Mutating a minibinder against bacterial enoyl-CoA hydratase

The starting design is a 66-residue, three-helix minibinder, and its target is a bacterial enoyl-CoA hydratase, possibly one domain of it. Every structure and binding effect described here is a computed prediction, however plausible it looks, and none has been measured.

Target sequence: MRIFKSLDEMKAAKGEHLGYSDWRQITQEQVNLFADATDDHQWIHVDVERAKEGPFGGTIAHGYLSLSLLPSLVKEIYRVEGLRMGINYGLNRVRFPRPVPVGSRVRAGAEILDVKDTQNGTLTALKVTLFVEGDEKPACVAETLSLLVPQT

Starting design: MTKFEKTLAKFKRVYGEFLETDHDDKNFEPLLDELGDLALQLEAQATNGDEARDVEHAMIKVEVAS

This is the structural model for those sequences.
Amino acid sequence: MRIFKSLDEMKAAKGEHLGYSDWRQITQEQVNLFADATDDHQWIHVDVERAKEGPFGGTIAHGYLSLSLLPSLVKEIYRVEGLRMGINYGLNRVRFPRPVPVGSRVRAGAEILDVKDTQNGTLTALKVTLFVEGDEKPACVAETLSLLVPQT
Amino acid sequence: MTKFEKTLAKFKRVYGEFLETDHDDKNFEPLLDELGDLALQLEAQATNGDEARDVEHAMIKVEVAS
């Protein structure tokens, strides 16, 4: 885990790659729960037997499940000390270049795109990339925006 | 080869190229657009159940890619 002692230290690290999360397995149970939560039961995600004969040879995770995993994976990558709070400020561009087979392991990498002060805190843009184990190309790429508010 | 078979072969070749194209590459969106067009061509050309299954698989590949 990369630990920044202050937002000034993080600003100085603009353009740096912060490292990776641990590997996390994507399970059919997890995908089924996401399908139930989002009302998206397309057979490529939830019908294990049909998906064996499908375009990917098995079930795949929803693209939005991959996106939804990123916040918890990024918490394993870096932390900034002296924060009062961090606000989810949304996303810029998101892409899903490759599928995530159910049963595979995934991890996230993060790179600092920009860190700048605003009236309300420090706006941080990260490029967060999700990888499937064994594949060098990303399954999800997201530009994440966080407004980081110092304690002082 | 039938028209369907020629279009399907092209779809598979372009899909392979798309998978090897970085999301920041200028060709990323053009390749995805071409896959969408090829999938629609396959749909228009299909005449039997086996071909309809190939169309379904092609459409899904385009739908999940971005």
């Amino acid at each position: 885990m990369r630990i920044f002692k202050s937002l000034d230290e993080m600003k100085a690290a603009k353009g740096e790659h912060l490292g990776y999360s641990d590997w996390r397995q994507i399970t059919q149970e997890q995908v089924n729960l996401f399908a139930d939560a989002t009302d998206d039961h397309q057979w490529i995600h939830v019908d294990v037997e049909r998906a064996k004969e499908g375009p990917f040879g098995g079930t795949i995770a929803h693209g939005y499940l991959s996106l939804s995993l990123l916040p918890s994976l990024v918490k394993e990558i870096y932390r900034v000390e002296g924060l009062r709070m961090g606000i989810n400020y949304g996303l810029n561009r998101v892409r899903f270049p490759r599928p995530v087979p159910v049963g595979s392991r995934v991890r996230a990498g993060a790179e600092i795109l920009d860190v700048k002060d605003t009236q309300n805190g420090t706006l941080t843009a990260l490029k967060v990339t999700l990888f499937v184990e064994g594949d060098e190309k990303p399954a999800c790429v997201a530009e994440t925006l966080s407004l980081l508010v110092p304690q002082t | 080869m039938t028209k369907f078979e020629k279009t399907l072969a092209k779809f598979k070749r372009v899909y392979g190229e798309f998978l090897e194209t970085d999301h920041d590459d200028k060709n990323f969106e053009p390749l995805l657009d071409e896959l969408g067009d090829l999938a629609l061509q396959l749909e228009a050309q299909a005449t039997n159940g086996d071909e309809a299954r190939d169309v379904e698989h092609a459409m899904i590949k385009v739908e999940v890619a971005s």

The binder meets two neighbouring patches. The end of helix 1, the following loop and helix 2 face a positively charged stretch that includes the target's R93, R95, R98 and K137. Helix 3 lies across the target's W43, I44, P55 and F56, with salt bridges to the target's R50 and E53. The binder's last residue, S66, shares a backbone hydrogen bond with the target's F96. Each round mutates the working design, the best so far, and is compared with it. Mutations carry forward only where stated.

Round 1 changes D to Q at position 22, E to F at position 56 and I to Y at position 60. In the binder, loop residue D22 pairs with the target's K137, while on helix 3 E56 pairs with the target's R50 and I60 rests on its W43, I44, P55 and F56. The likely effect is that binding gets much weaker. No reliable pose emerges, so new contacts cannot be read. Removing salt bridges on both patches while adding bulky rings may be too much at once.

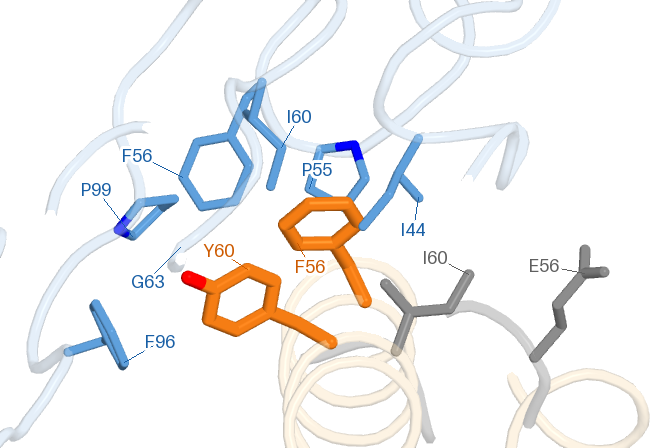
I to Y at position 60 and E to F at position 56, near the target's I44, P55 and F56, with old side chains gray, new ones orange and target residues blue. The close-ups each come from a single predicted structure, whose polar contacts are dashed; the text follows the consensus of the predictions, so the two can differ.

Round 2 changes F to H at position 18, E to R at position 56 and V to A at position 64. F18 on helix 1 grazes the target's P97, E56 pairs with its R50, and V64 on helix 3 leans on its F56. Binding drops sharply, per the model. H18 remains marginal, A64 only brushes the target, and R56 puts a positive charge beside the target's R50. The binder's R53 also loses its salt bridge. Repulsion and thinner packing probably both contribute.

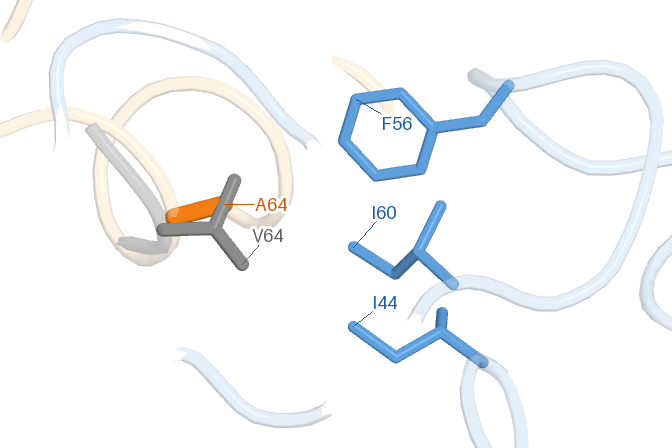
V to A at position 64, with the target's I44, F56 and I60.

Round 3 changes E to Q at position 20, E to S at position 29 and E to Q at position 56. These glutamates, one per helix, pair respectively with the target's R98, its R93 and R95, and its R50. Introducing the mutations is predicted to lower binding. S29 hydrogen-bonds to the target's R95, but both glutamines hardly engage, and the binder's H23 loses its backbone hydrogen bond. Neutral polar groups seem poor substitutes for acids facing arginines.

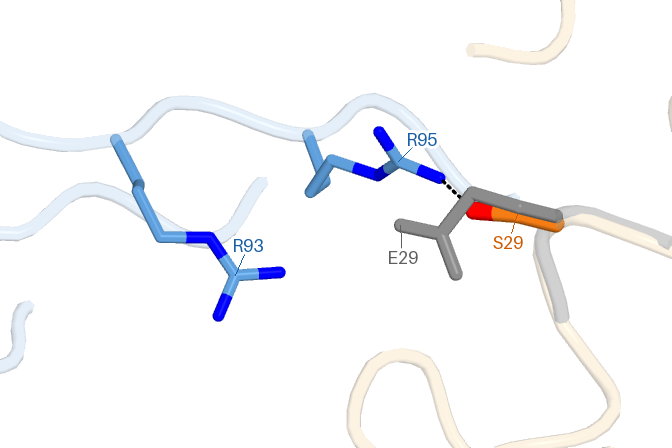
E to S at position 29, with the target's R93 and R95.

Round 4 changes H to Y at position 23 and E to D at position 29. Loop residue H23 makes a backbone hydrogen bond with the target's R93 and touches its V141, while E29 bridges its R93 and R95. The likely effect is that binding gets stronger, and both mutations enter the working design. Y23 keeps those contacts and spreads against the target's R93, R95 and K127. D29 pairs with R95 alone, and the binder's E56 gains contact with the target's W43. A ring lying along long basic side chains may help, though neither mutation is tested alone.

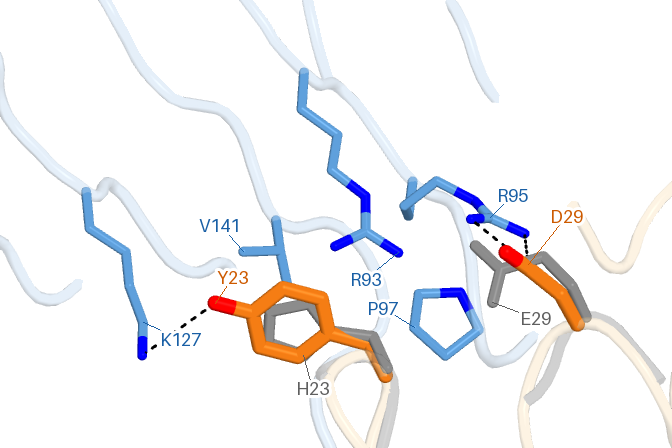
H to Y at position 23 and E to D at position 29, with the target's R93, R95, K127 and V141.

Round 5 changes L to R at position 19 and Y to E at position 23. L19 on helix 1 meets the target's R98 through packing and a backbone hydrogen bond, and Y23 covers its R93, R95, K127 and V141. Binding holds about steady, per the model, and neither mutation is kept. R19 retains leucine's contacts but brings like charges together. E23 trades some packing for a salt bridge to the target's K127. Gains and losses may cancel.

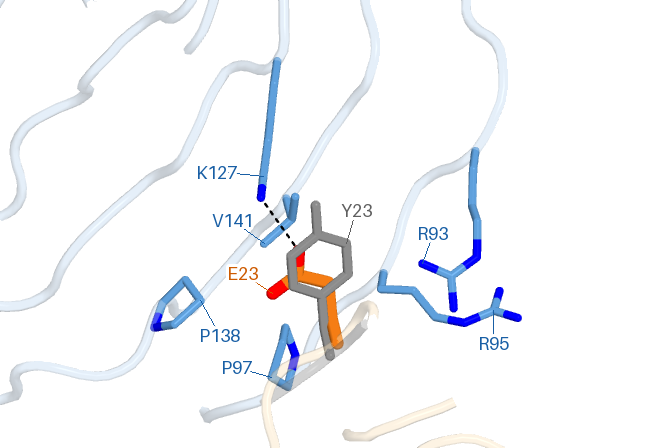
Y to E at position 23, with the target's R93, R95, K127 and V141.

Round 6 changes D to N at position 29, H to Y at position 57 and I to A at position 60. D29 pairs with the target's R95. On helix 3, H57 lies against the target's G54 and P55, and I60 against its W43, P55 and F56. Introducing these is expected to lower binding. Y57 adds contact with the target's W43 and a hydrogen bond to its E53 backbone, but N29 offers only a hydrogen bond and A60 scarcely reaches the surface. The lost charge and hydrophobic bulk probably outweigh whatever tyrosine adds.

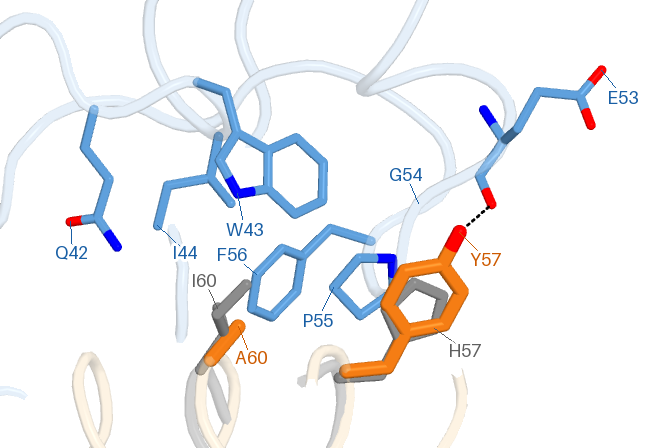
H to Y at position 57 and I to A at position 60, with the target's W43, E53, G54, P55 and F56.

Round 7 changes A to E at position 9, on helix 1, and T to K at position 47, in a loop. Neither residue has a lasting contact with the target. The likely effect is that binding gets neither stronger nor weaker. The new side chains also stay clear, which probably explains the indifference, and they are not kept.

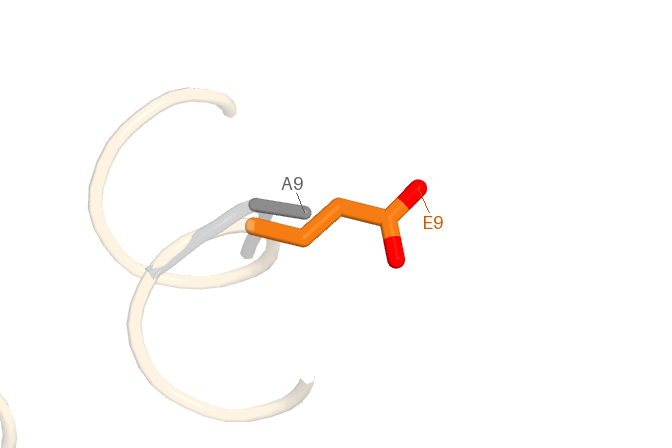
A to E at position 9, with no target residue close enough to draw.

Round 8 changes R to E at position 53 and I to Q at position 60, both on helix 3. R53 holds the target's E53 by a salt bridge and a bond to its backbone, and I60 sits on the target's W43, P55 and F56. Binding drops, per the model. The new glutamate hardly meets the target's E53. Q60 hydrogen-bonds to the target's Q42 and touches its I44 and P55 but leaves the aromatic rings, and the binder's S66 loses its backbone bond. Both the charge reversal and a polar group on a greasy patch are plausible costs.

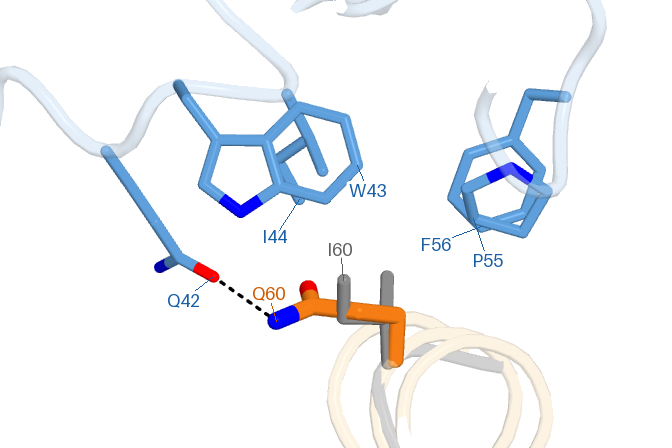
I to Q at position 60, with the target's Q42, W43, I44, P55 and F56.

Round 9 changes S to W at position 66, where the terminal serine hydrogen-bonds with the backbone of the target's R95 and F96. Introducing tryptophan is predicted to lower binding. W66 lies against the target's F96, R98 and P99, and the binder's I60 picks up the target's Q42, but serine's hydrogen bonds disappear. The large ring may rearrange the tail at a cost its packing does not repay.

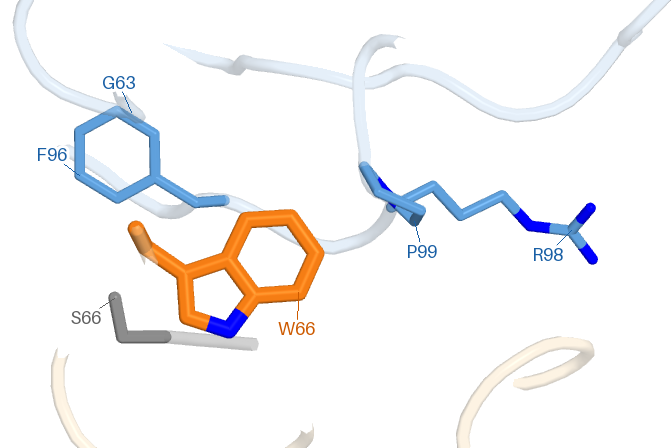
S to W at position 66, with the old binder laid onto the new pose, near the target's F96, R98 and P99.

Round 10 changes V to Q at position 64, where valine touches the target's F56 and I60. The likely effect is that binding gets stronger, and Q64 joins the working design. Glutamine keeps those contacts, extends to the target's R98 and P99, and hydrogen-bonds to the backbone of its F96 and R98. The binder's D29 gains a salt bridge to the target's R93, while S66 gives up its backbone bond. Glutamine seems long enough to cross the hydrophobic surface and place its amide at the exposed backbone beyond.

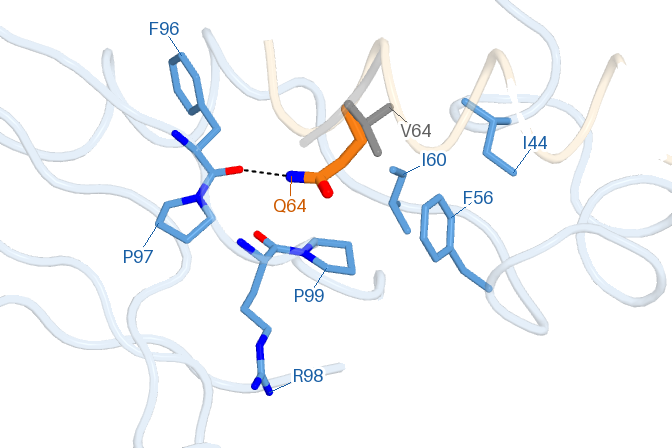
V to Q at position 64, with the target's F56, I60, F96, R98 and P99.

Round 11 changes F to Y at position 28, E to Q at position 43 and V to A at position 55. F28 on helix 2 rests against the target's R95 and P97, while the binder's E43 on helix 2 and V55 on helix 3 have no regular contact. Binding rises, per the model, and all three carry forward. Y28 touches the same residues, Q43 and A55 stay off the interface, and the binder's I60 loses the target's F56. The contacts do not explain the gain, and no single mutation can be credited.

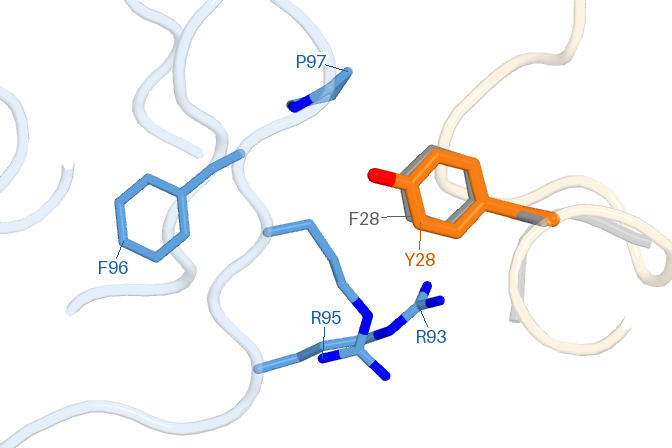
F to Y at position 28, with the target's R95 and P97.

Round 12 changes E to D at position 20, D to E at position 29 and Q to N at position 64. E20 pairs with the target's R98, D29 with its R93 and R95, and Q64 spans from its F56 to the backbone of its F96 and R98. Introducing these is expected to lower binding greatly. E29 keeps its salt bridges, but D20 only skims the target and N64 retains just the target's I60. The binder's S66 recovers its backbone bond, while E56 loses the target's W43 and E63 loses a hydrogen bond to the target's Q42. Shortened reach at positions 20 and 64 is the probable cause.

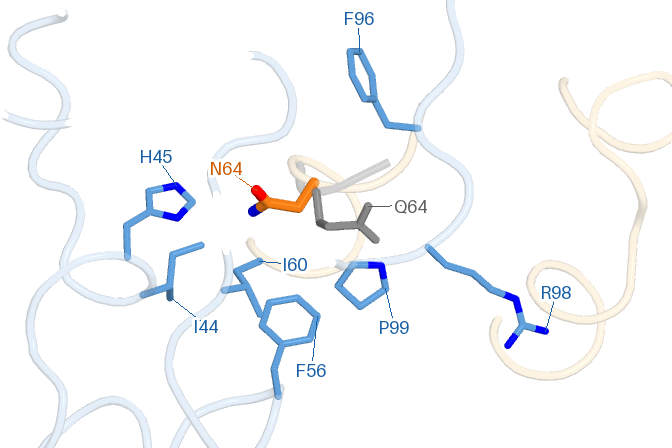
Q to N at position 64, with the target's F56, I60, F96, R98 and P99.

Round 13 changes D to I at position 24 and E to Q at position 56. Loop residue D24 grazes the target's R93, while E56 touches its W43 and pairs with its R50. The likely effect is that binding gets weaker. I24 stays peripheral, Q56 hardly engages either partner, and the binder's D22 and R53 lose polar contacts. As in earlier rounds, removing the charge at position 56 looks costly, though it is again not the only change.

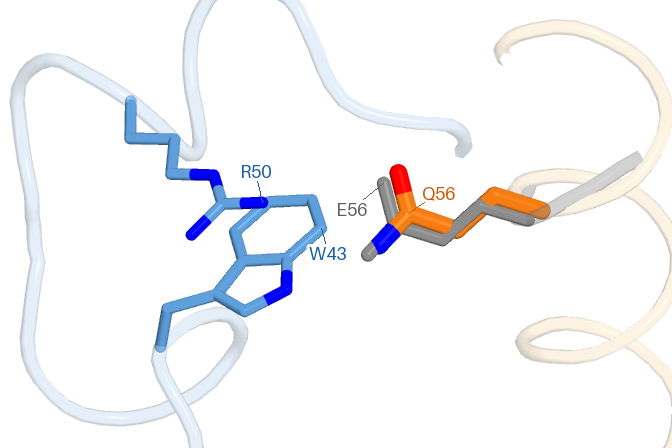
E to Q at position 56, with the target's W43 and R50.

Round 14 changes Y to N at position 28, where the ring lies against the target's R95 and P97. Binding drops steeply, per the model. N28 keeps no dependable contact, and the binder's R53, E56 and E63 each lose an interaction, although its I60 regains the target's F56. Since phenylalanine and tyrosine both fit here, the ring is probably what counts, and it may steady the whole pose.

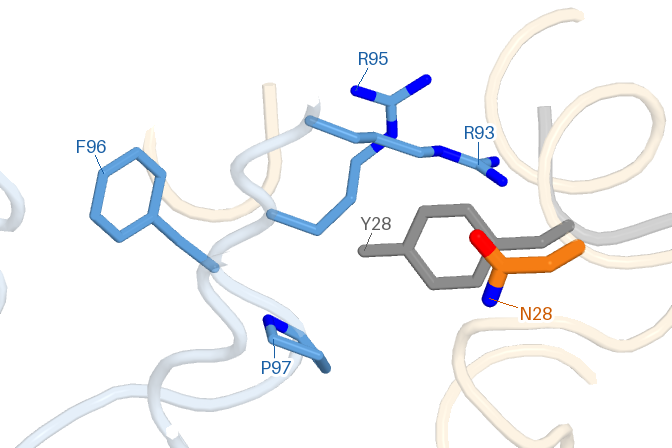
Y to N at position 28, with the target's R95 and P97.

Round 15 changes E to D at position 51, a helix 3 residue with no consistent target contact. Introducing aspartate is predicted to leave binding essentially intact. D51 keeps the charge and also stays off the interface, so little seems to change, and it is not adopted.

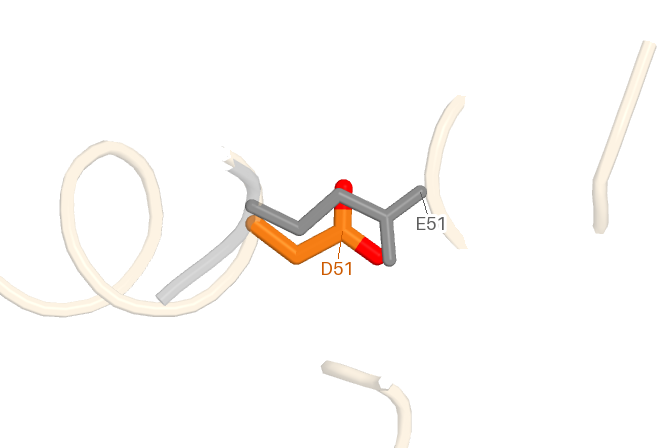
E to D at position 51, with no target residue close enough to draw.

Round 16 changes Y to E at position 15, on helix 1, where tyrosine just brushes the target's F56. The likely effect is that binding gets weaker. E15 stays away from the target, and the binder's E56, E63 and Q64 each shed a contact while its I60 regains the target's F56. So light a touch hardly explains the loss, and the tyrosine may instead help hold helix 3 in place.

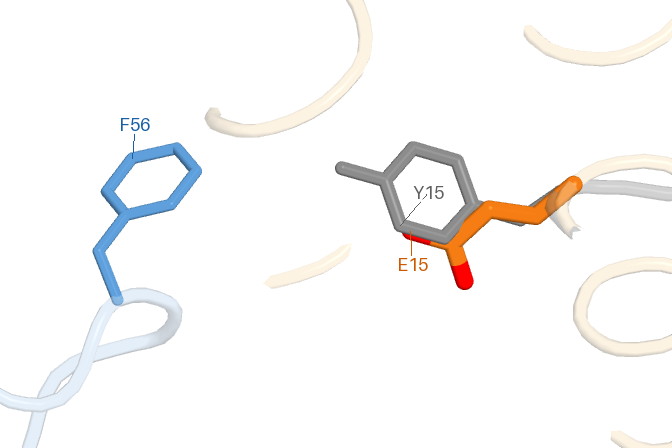
Y to E at position 15, with the target's F56.

Round 17 changes E to D at position 20 and D to P at position 29. E20 pairs with the target's R98, and D29 with its R93 and R95. Binding drops, per the model. D20 makes only a backbone hydrogen bond with the target's K137, P29 disengages, and the binder's Y23, E56 and E63 lose contacts. The missing salt bridges probably matter, and proline may also disturb helix 2.

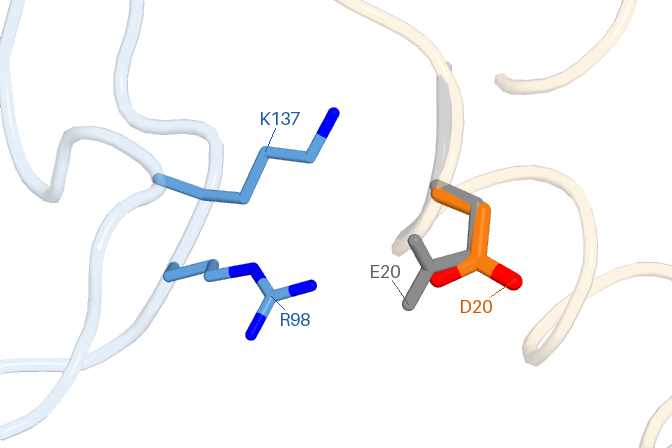
E to D at position 20, with the target's R98 and K137.

Round 18 changes D to N at position 29 and K to R at position 61. D29 bridges the target's R93 and R95, and K61 on helix 3 lies along its P55 and F56. Introducing the pair is expected to lower binding. R61 keeps that packing and adds a hydrogen bond to the target's P55 backbone, but N29 only skims the arginines, and the binder's E56, E63 and Q64 lose contacts. The neutralized aspartate is the likelier cause.

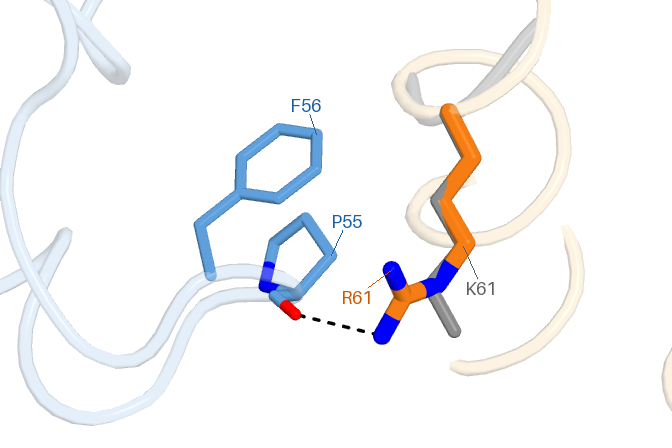
K to R at position 61, with the target's P55 and F56.

Round 19 changes E to P at position 63 and Q to I at position 64, near the end of helix 3. E63 hydrogen-bonds to the target's Q42, and Q64 to the backbone of its F96 and R98. The likely effect is that binding gets much weaker. P63 merely grazes the target's F96 and I64 loses hold, although the binder's D24 gains a salt bridge to the target's K127. Isoleucine cannot make the amide's hydrogen bonds, and proline may distort the helix end.

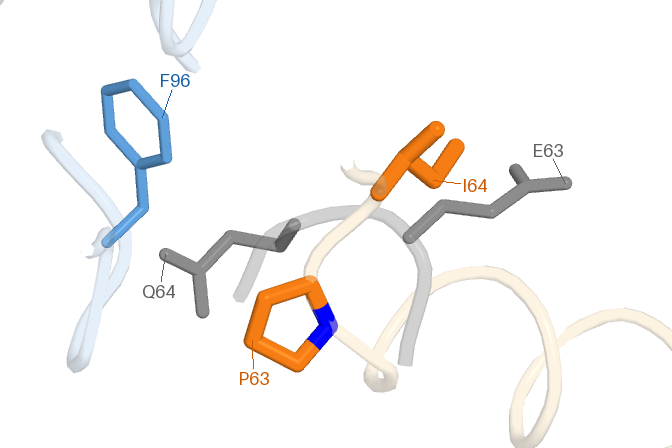
Q to I at position 64 and E to P at position 63, with the old binder laid onto the new pose, near the target's F96.

The best design overall is the one from round 11, carrying Y23, Y28, D29, Q43, A55 and Q64. Its interface is confidently modelled, and it is predicted to bind far better than the start.

Final design: MTKFEKTLAKFKRVYGEFLETDYDDKNYDPLLDELGDLALQLQAQATNGDEARDAEHAMIKVEQAS

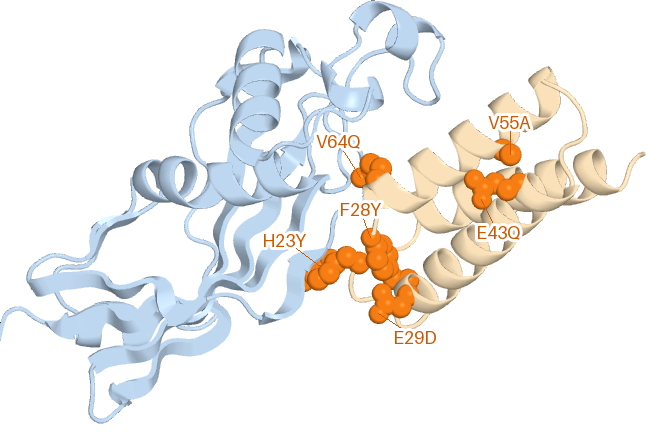
The whole final complex, with the target pale blue, the binder pale orange and the side chains that differ from the start as orange spheres.

On the target's basic patch, the predictions favor acids around an aromatic ring. The clearest need is the ring at binder position 28, against the target's R95 and P97. Position 29 suits an acid, aspartate in the best design, facing the target's R93 and R95, and position 20 suits glutamate, which reaches the target's R98 where aspartate falls short. The binder's D22 pairs with the target's K137. Position 23 takes tyrosine, although glutamate fares similarly when it arrives with R19.

Along helix 3, the predictions favor glutamate at position 56 for the target's R50, a medium-sized hydrophobic residue such as isoleucine at position 60 for its W43, I44 and P55, and glutamine at position 64 to reach the backbone of its F96 and R98. The binder's R53, H57, K61 and E63 complete this face, and Y15 is worth keeping despite its slight contact. The evidence is firmest at positions 15, 28, 64 and 66, where mutations are made singly and shift the outcome.

The predictions argue against neutralizing or reversing the paired charges, shortening the side chains at positions 20 and 64, losing the ring at position 28, placing proline in the contacting helices, and putting tryptophan at position 66.